# Stepwise edits to a minibinder against a Micrococcales nucleotidyl transferase domain protein

The target was a polymerase nucleotidyl transferase domain-containing protein from Micrococcales.

Target sequence: MDVSNPMSCVVPSAHGPVLAVLAGTTTPLTGRGISELSHPRVSQSRVARILRELTVAGLVERTSAGSASLFVLNREHLAAGAVEYLATLRQQLWARISEHAEAWSRPPVAVVIYGSAARGDGDTASDIDLLVVRPSAVDDDDPAWHNALTDLTSQVERWTGNPCEVLDRSEAELATMAAAGERLLMEIRRDGRAIVGSLATVPRPVAVA

Starting binder sequence: MKISFLKNYRVEKEIRNGKPYLKVIDENGNEAELYDYLLDKSELKKFLKFLFGIDDEDSDKIIELYEKLD

A model of the two together, with the target as the first chain:
């Protein structure tokens, strides 16, 4: 699964990125706008061809605004619900990770998605990177904690086909990383998405020359 | 409270079919509706930049204001 374009596992053509842009807004868009907003980026000429096909199918509506054409997803089309569902796959992944971790006997202080999955710039080969913040009362060698992490990574791999990489750190260990100026903490604070707890749990690293 | 402001932008959270969406209106009345359950933070920022010319710093503030709205 490409977390940056999750519907590609069902819609492997450039129709997928075009439909994902149209699903994300009710604002009518030009073909140029759809091209610039699409991920992976779809050329204007290819967007134009796809929009003609989708308009013929009635799934996309075209209107005129002066000399420009504007396009919007026809949400009354019978297929629109499926397009919207496929566009929610990333959100469904986050919800499943959150629900799984919150059900642990010792729930984490935070779970933060970072790396390419959080930036939206990965591919099908990209890992799903998670910071899992361990409670202070749980030792780093606690068997139940380790089993929970293994189960989480195994489930994420089942749901996506992607390797799941966990950075397991206590708040004290994060503070040590921050004092050492570890650049990874700045990346996590800049790009990360907290699906359990808060990004405020991730300390700002000290500046190192 | 469903409305906040950043500079000349009005930032609203509305619910449609149980799903929230970000609405941004500029000083000229141009508006966009962005579904945060379909668009991640980086995609929301890309839409804000394309539709309104809003830079990364102001986009981060808009998203933060939106997330705090009930």
């Amino acid at each position: 699964m490409d977390v940056s374009n999750p519907m590609s596992c069902v819609v492997p053509s450039a129709h997928g990125p075009v439909l994902a842009v149209l699903a994300g807004t009710t604002t009518p868009l030009t073909g140029r706008g759809i091209s610039e907003l699409s991920h992976p980026r779809v050329s204007q000429s290819r967007v134009a061809r796809i929009l003609r096909e989708l308009t013929v199918a009635g799934l996309v509506e075209r209107t005129s605004a002066g000399s420009a054409s504007l396009f919007v997803l026809n949400r009354e089309h019978l297929a629109a619900g499926a397009v919207e569902y496929l566009a929610t796959l990333r959100q469904q992944l986050w919800a499943r990770i959150s629900e799984h971790a919150e059900a642990w006997s010792r729930p984490p202080v935070a779970v933060v998605i970072y790396g390419s999955a959080a930036r939206g710039d990965g591919d099908t080969a990209s890992d799903i990177d998670l910071l899992v913040v361990r409670p202070s009362a749980v030792d780093d060698d606690d068997p139940a904690w380790h089993n929970a992490l293994t189960d989480l990574t195994s489930q994420v791999e089942r749901w996506t086909g992607n390797p799941c990489e966990v950075l397991d750190r206590s708040e004290a260990e994060l503070a040590t990383m921050a004092a050492a100026g570890e650049r990874l903490l700045m990346e996590i604070r800049r790009d990360g998405r907290a699906i359990v707890g808060s990004l405020a749990t991730v300390p700002r690293p000290v500046a190192v020359a | 409270m469903k409305i906040s402001f950043l500079k000349n932008y009005r930032v609203e959270k509305e619910i449609r079919n149980g799903k929230p969406y970000l609405k941004v209106i500029d000083e000229n009345g141009n508006e966009a509706e962005l579904y945060d359950y379909l668009l991640d933070k980086s995609e929301l920022k890309k839409f804000l930049k394309f539709l309104f010319g809003i830079d990364d710093e102001d986009s981060d503030k808009i998203i933060e204001l939106y997330e705090k709205l009930d």

All structures and outcomes were predicted computationally; none was measured in an assay.

## Step 1

Binder Leu39 was changed to His, Asp40 to Gln and Lys46 to Trp. In a loop, Leu39 had rested on target Gly24 and Asp40 had formed a salt bridge with target Arg90, while the helical Lys46 lay against target Leu37.

With these edits installed, the binder was predicted to be far inferior to the starting design, which remained the reference (the best design so far). No reliable pose emerged, so contacts could not explain the loss.

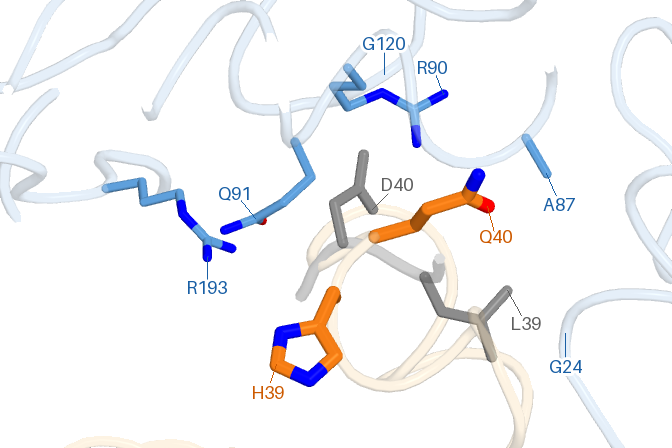
Asp40 to Gln and Leu39 to His, overlaid on the earlier pose, with old side chains gray, new ones orange and target Gly24, Ala87, Arg90 and Gln91 blue. Only one of the repeated predictions is pictured each time, with dashes for its possible hydrogen bonds; a bond that most other predictions lack is treated as absent in the text.

## Step 2

The binder edits were Glu33 to Asn, Tyr35 to Ala and Lys41 to Ile. Strand residue Glu33 had hydrogen-bonded to target Thr25, Thr26 and Thr27. Tyr35 had paired backbones with target Gly24 and covered target Thr25, Thr26 and Arg75, while Lys41 grazed target Arg193.

The edits were predicted to weaken binding greatly and were discarded. The variant could not be placed with confidence. Alanine may have left too little side chain for packing, but its effect was not isolated.

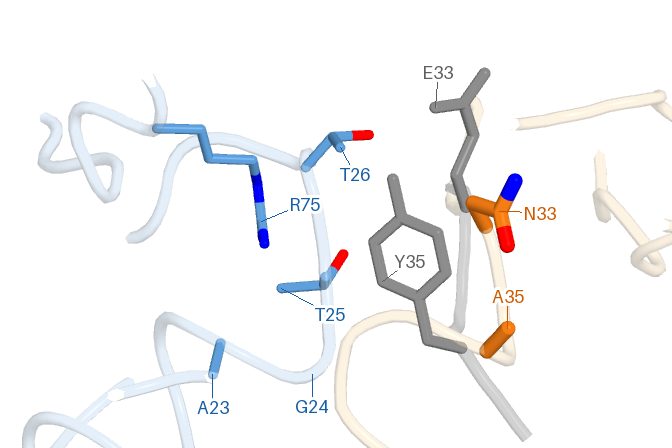
Tyr35 to Ala and Glu33 to Asn, overlaid on the earlier pose beside target Gly24, Thr25, Thr26 and Arg75.

## Step 3

Binder Tyr35, which had lain across target Gly24 through Thr26 and Arg75, was changed to Leu. Ser42, a helical residue without a stable target contact, became Ala.

The variant's affinity was estimated to be higher than that of the reference, which it replaced. Leu35 kept the backbone bond to target Gly24 and packed against only Gly24 and Thr25. Binder Leu38 gained a backbone hydrogen bond to target Gln91, while binder Tyr37 eased off target Thr88. A smaller hydrophobic residue may have let the adjoining loop settle differently, and alanine may have stabilized the helix.

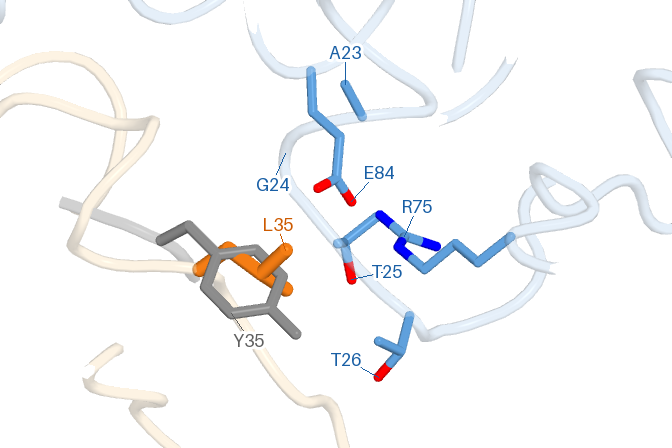
Tyr35 to Leu, with target Gly24, Thr25, Thr26 and Arg75.

## Step 4

Binder Glu31 was changed to Ser and Tyr37 to Leu. Both had made only glancing contacts, Glu31 with target Thr27 and Tyr37 with target Glu84, Thr88 and Gln91.

The resulting binder was predicted to be inferior and was dropped. Ser31 still brushed target Thr27, but Leu37 had no stable partner. Binder Lys19 gained a salt bridge to target Glu84, whereas binder Leu35 lost its packing on target Thr25 and binder Leu38 its bond to target Gln91. The aromatic ring may have helped position the loop.

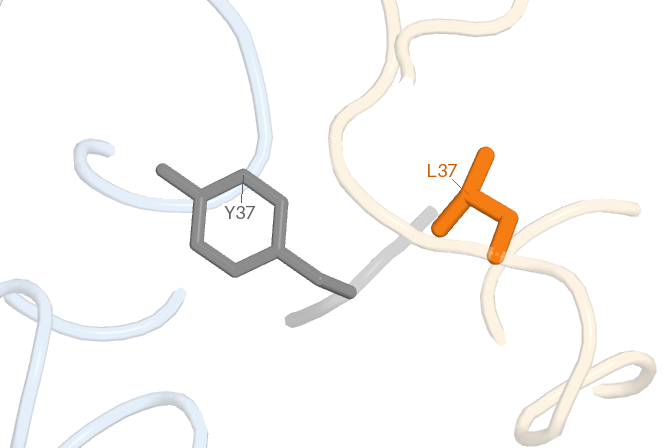
Tyr37 to Leu, with the old binder overlaid on the new pose.

## Step 5

The binder edits were Leu35 to Tyr, Asp40 to Glu and Phe47 to Asn. Leu35 had contacted target Gly24 and Thr25, Asp40 had paired with target Arg90, and the helical Phe47 had nestled against target Val21, Thr25 and Leu37.

These edits sharply weakened predicted binding, and the reference stood. No dependable pose was obtained. Placing a small polar amide on a largely hydrophobic patch was one plausible cause.

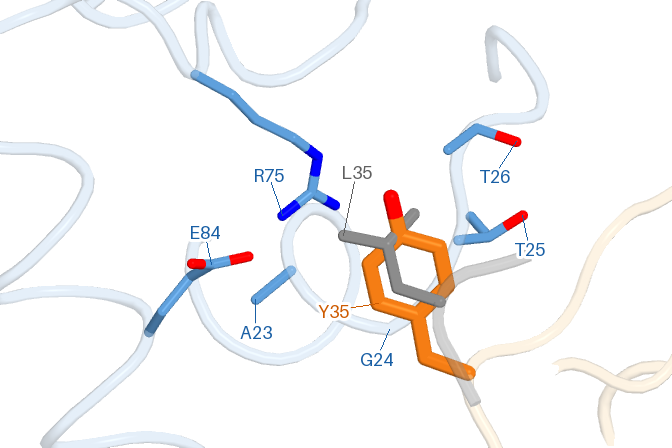
Leu35 to Tyr, with target Gly24, Thr25, Thr26 and Arg75.

## Step 6

Binder Phe5 was changed to Tyr, Asn8 to Gly and Phe50 to Tyr. Only Phe50, on the helix, had steadily touched the target, at Gly33, Glu36 and Leu37.

Affinity was estimated to exceed that of the reference, and all three edits were carried forward. Tyr50 retained the packing and added hydrogen bonds to target Thr30 and the backbone of target Gly33, although binder Leu38 lost its bond to target Gln91. The hydroxyl probably suited the polar rim of this patch. Tyr5 and Gly8 stayed off the interface but could have acted through the fold.

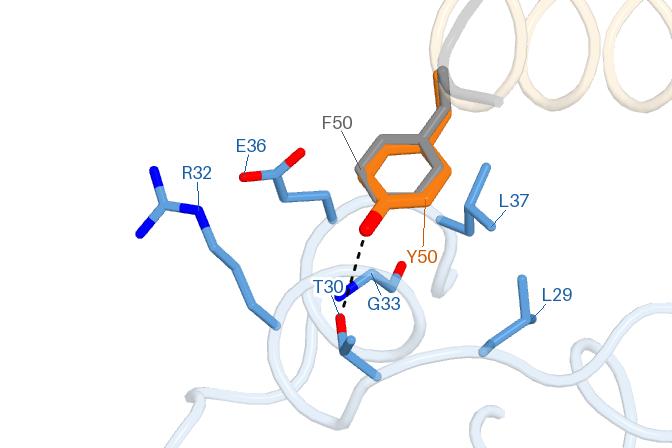
Phe50 to Tyr, with target Thr30, Gly33, Glu36 and Leu37.

## Step 7

The binder edits were Ala32 to Val, Leu39 to Val and Glu43 to Thr. Ala32 had sat against target Thr27 and Leu39 against target Gly24, while Glu43 formed a salt bridge with target Arg90.

With these installed, the binder was expected to be far inferior, and it was set aside. Both valines made only marginal contacts, and Thr43 lost the salt bridge. The valines may have fitted their sites poorly, and threonine lacked the charge and reach of glutamate.

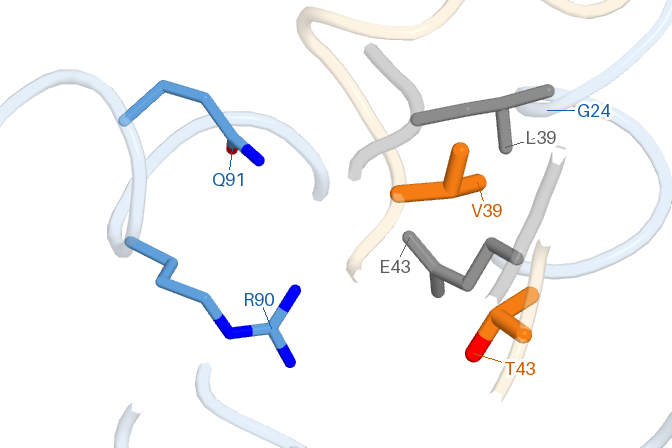
Leu39 to Val and Glu43 to Thr, with target Gly24, Arg90 and Gln91.

## Step 8

Binder Leu6, which had no stable target contact, was changed to Tyr, and Glu31, which had grazed target Thr27, to Ser.

The pair had essentially no effect on predicted binding and was not adopted. Contacts at both positions were unchanged. This apparent tolerance of Ser31 suggested that Tyr37 to Leu had been the costlier edit in step 4.

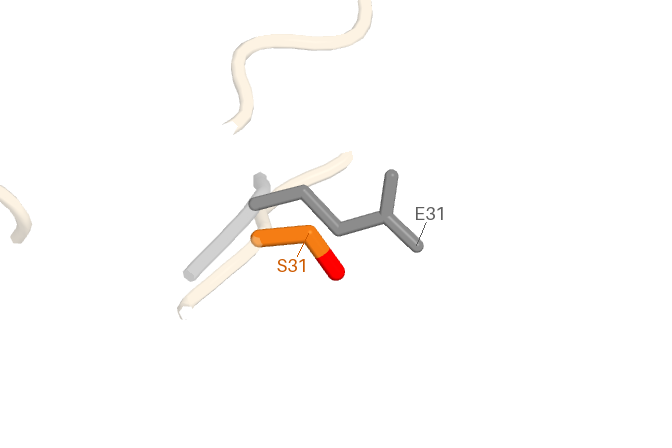
Glu31 to Ser, with no target residue near enough to be drawn.

## Step 9

On the binder helix, Glu43 was changed to Asp and Phe47 to Lys. Glu43 had paired with target Arg90, and Phe47 had covered target Val21, Thr25 and Leu37.

Estimated affinity fell far below that of the reference, which was retained. Asp43 preserved the salt bridge, while Lys47 lay against target Gly24, Thr25 and Leu37 but no longer Val21. A charge on this hydrophobic patch was probably costly, though the shorter acid may have contributed.

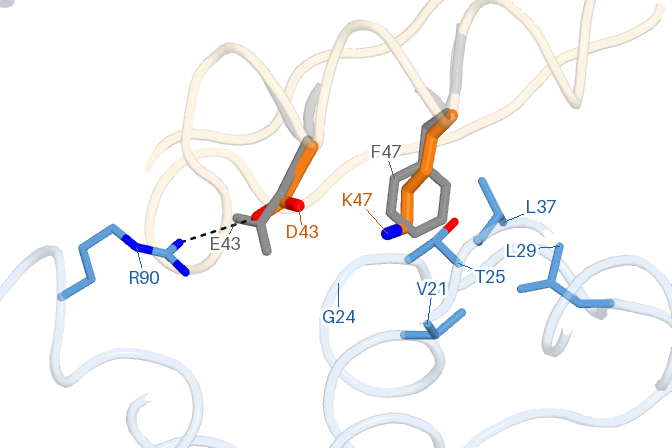
Phe47 to Lys and Glu43 to Asp, with target Val21, Thr25, Leu37 and Arg90.

## Step 10

The binder edits were Glu33 to Tyr, Asp36 to Gln and Leu51 to Arg. Glu33 had hydrogen-bonded along target Thr25 through Thr27. Asp36 had lightly touched target Gln91, and Leu51 target Leu29.

With these in place, the binder was predicted to be much poorer and was rejected. Tyr33 kept the backbone bonds but lost the side-chain bond to target Thr26, Gln36 had no stable contact, and Arg51 skimmed target Thr27. Binder Phe47 gained packing on target Leu29, but binder Ala32 loosened from target Thr27 and binder Leu38 from target Ala23 and Ala87, suggesting a wider shift in fit.

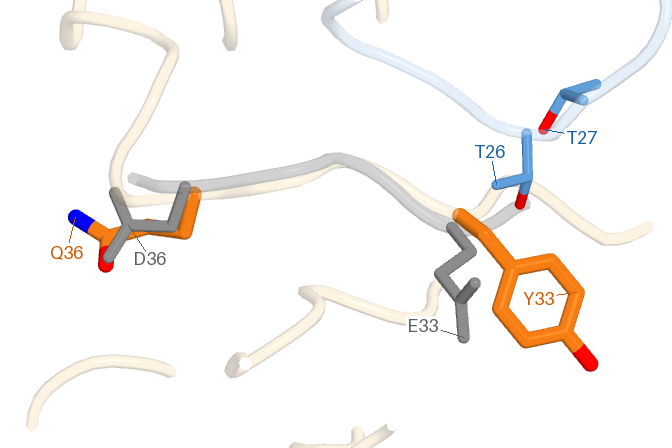
Glu33 to Tyr and Asp36 to Gln, with target Thr26 and Thr27.

## Step 11

Binder Leu6 was changed to Tyr and Leu38 to Ile. Leu6 had been off the interface, while loop residue Leu38 had rested on target Ala23, Ala87 and Thr88.

The edits improved predicted binding, and the variant became the reference. Ile38 kept both target alanines and exchanged target Thr88 for Gly24, so its branching may have better matched these small residues. Tyr6 made no stable contact and had belonged to a neutral pair in step 8, making Ile38 the likelier contributor, though it was never tested alone.

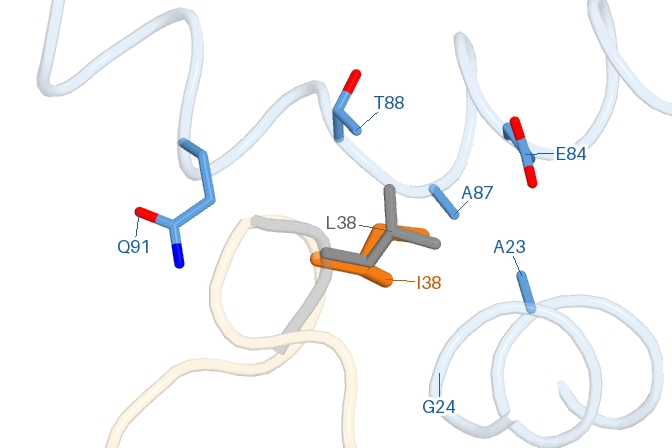
Leu38 to Ile, with target Ala23, Gly24, Ala87 and Thr88.

## Step 12

On the binder strand, Ala32 was changed to Thr and Leu34 to Asn. Ala32 had fitted against target Thr27, and Leu34 had brushed target Gly24 and Thr25.

The variant's affinity was estimated to be far lower, leaving the reference unchanged. Asn34 gained a hydrogen bond to target Thr25, but Thr32 scarcely met target Thr27, and binder Lys46 lost a bond to the backbone of target Ser38. Like valine earlier, threonine may have been too bulky at position 32; losing Leu34 may also have destabilized the fold.

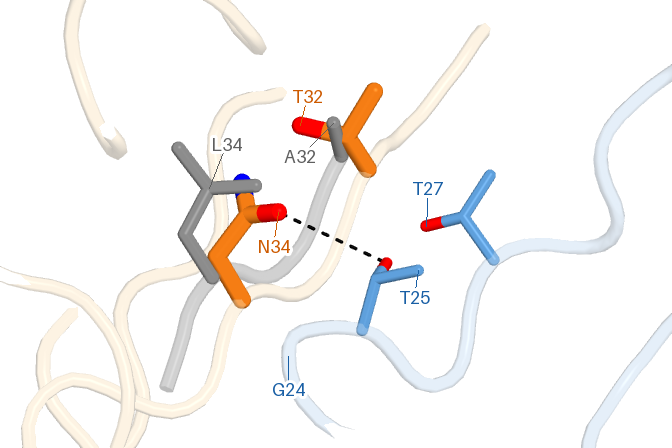
Leu34 to Asn and Ala32 to Thr, with target Gly24, Thr25 and Thr27.

## Step 13

The binder edits were Asp40 to Asn and Tyr50 to Gln. Asp40 had formed a salt bridge with target Arg90, and Tyr50 had engaged target Thr30, Gly33, Glu36 and Leu37.

With both installed, the binder was predicted to be roughly equivalent, and the reference was kept. Asn40 gave up the salt bridge, and binder Lys46 its bond to target Ser38. Gln50 preserved the packing and hydrogen-bonded to target Glu36 in place of Thr30 and Gly33. That bond may have compensated, and binder Glu43 may have sufficed as a partner for target Arg90.

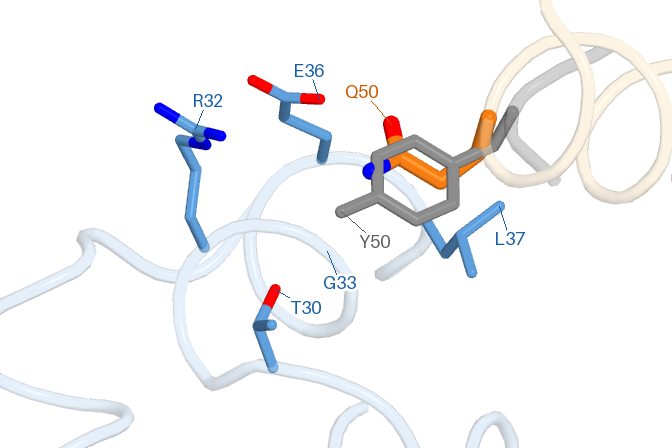
Tyr50 to Gln, with target Thr30, Gly33, Glu36 and Leu37.

## Step 14

Binder Leu34 was changed to Phe, Leu35 to Gln and Tyr50 to Phe. Leu34 had touched target Gly24 and Thr25 lightly and Leu35 closely, while Tyr50 hydrogen-bonded to target Thr30 and Gly33.

The edits weakened modelled binding and were not kept. Phe34 remained peripheral, Gln35 retained only its backbone bond, and Phe50 packed without hydrogen bonds. The losses at positions 35 and 50 probably outweighed a new contact between binder Ile38 and target Glu84.

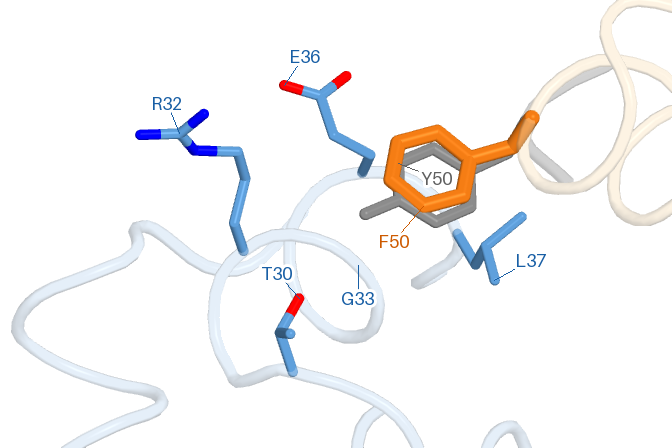
Tyr50 to Phe, with target Thr30, Gly33, Glu36 and Leu37.

## Step 15

The binder edits were Ala42 to Ser and Phe47 to Arg. Ala42 had grazed target Arg119, and Phe47 had covered target Val21, Thr25 and Leu37.

Affinity was estimated to be lower than that of the reference, which stood. Ser42 had no stable contact, Arg47 packed against only target Leu37, and binder Lys46 lost its bonds to the backbone of target Leu37 and Ser38. A charged residue again seemed a poor substitute for the ring.

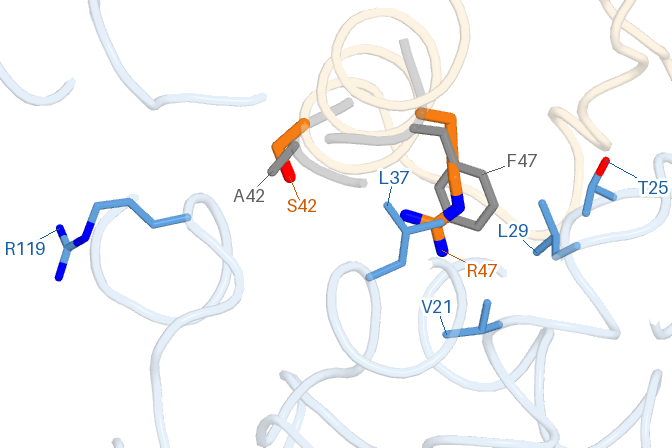
Phe47 to Arg and Ala42 to Ser, with target Val21, Thr25, Leu37 and Arg119.

## Final design and target preferences

The best design came from step 11 and was predicted to bind far better than the start. It carried Phe5 to Tyr, Leu6 to Tyr, Asn8 to Gly, Tyr35 to Leu, Leu38 to Ile, Ser42 to Ala and Phe50 to Tyr.

Final binder sequence: MKISYYKGYRVEKEIRNGKPYLKVIDENGNEAELLDYILDKAELKKFLKYLFGIDDEDSDKIIELYEKLD

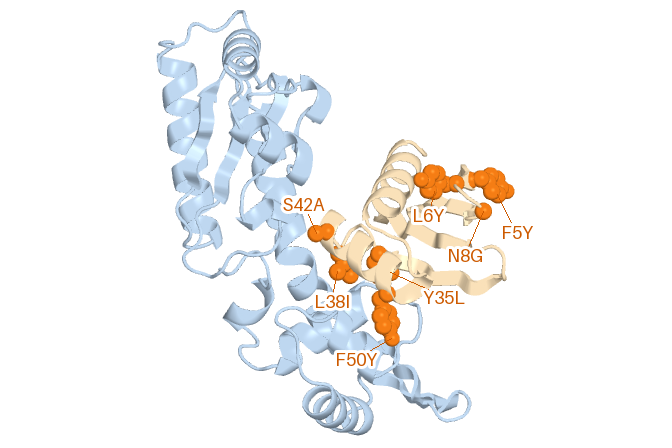
The final complex, with the target pale blue, the binder pale orange and side chains differing from the start as orange spheres.

Because edits came in groups, preferences at single positions remained inferences. The predictions favored a binder strand hydrogen-bonded along target Gly24 through Thr27, with a small Ala32, a hydrogen-bonding Glu33 and an aliphatic Leu35. In the binder loop, they favored keeping Tyr37 and Leu39, with Ile38 against target Ala23, Gly24 and Ala87. On the binder helix, they favored an acidic Glu43 facing target Arg90, Lys46 reaching the backbone around target Leu37, and a hydrophobic Phe47 over target Val21, Thr25 and Leu37. Binder position 50 fared best with a side chain able to both pack and hydrogen-bond, as Tyr and Gln did.

The predictions disfavored variants with polar or charged residues at binder position 47, β-branched residues at 32, Ala or Gln at 35, or shorter side chains at 43. The charge on binder Asp40 appeared dispensable.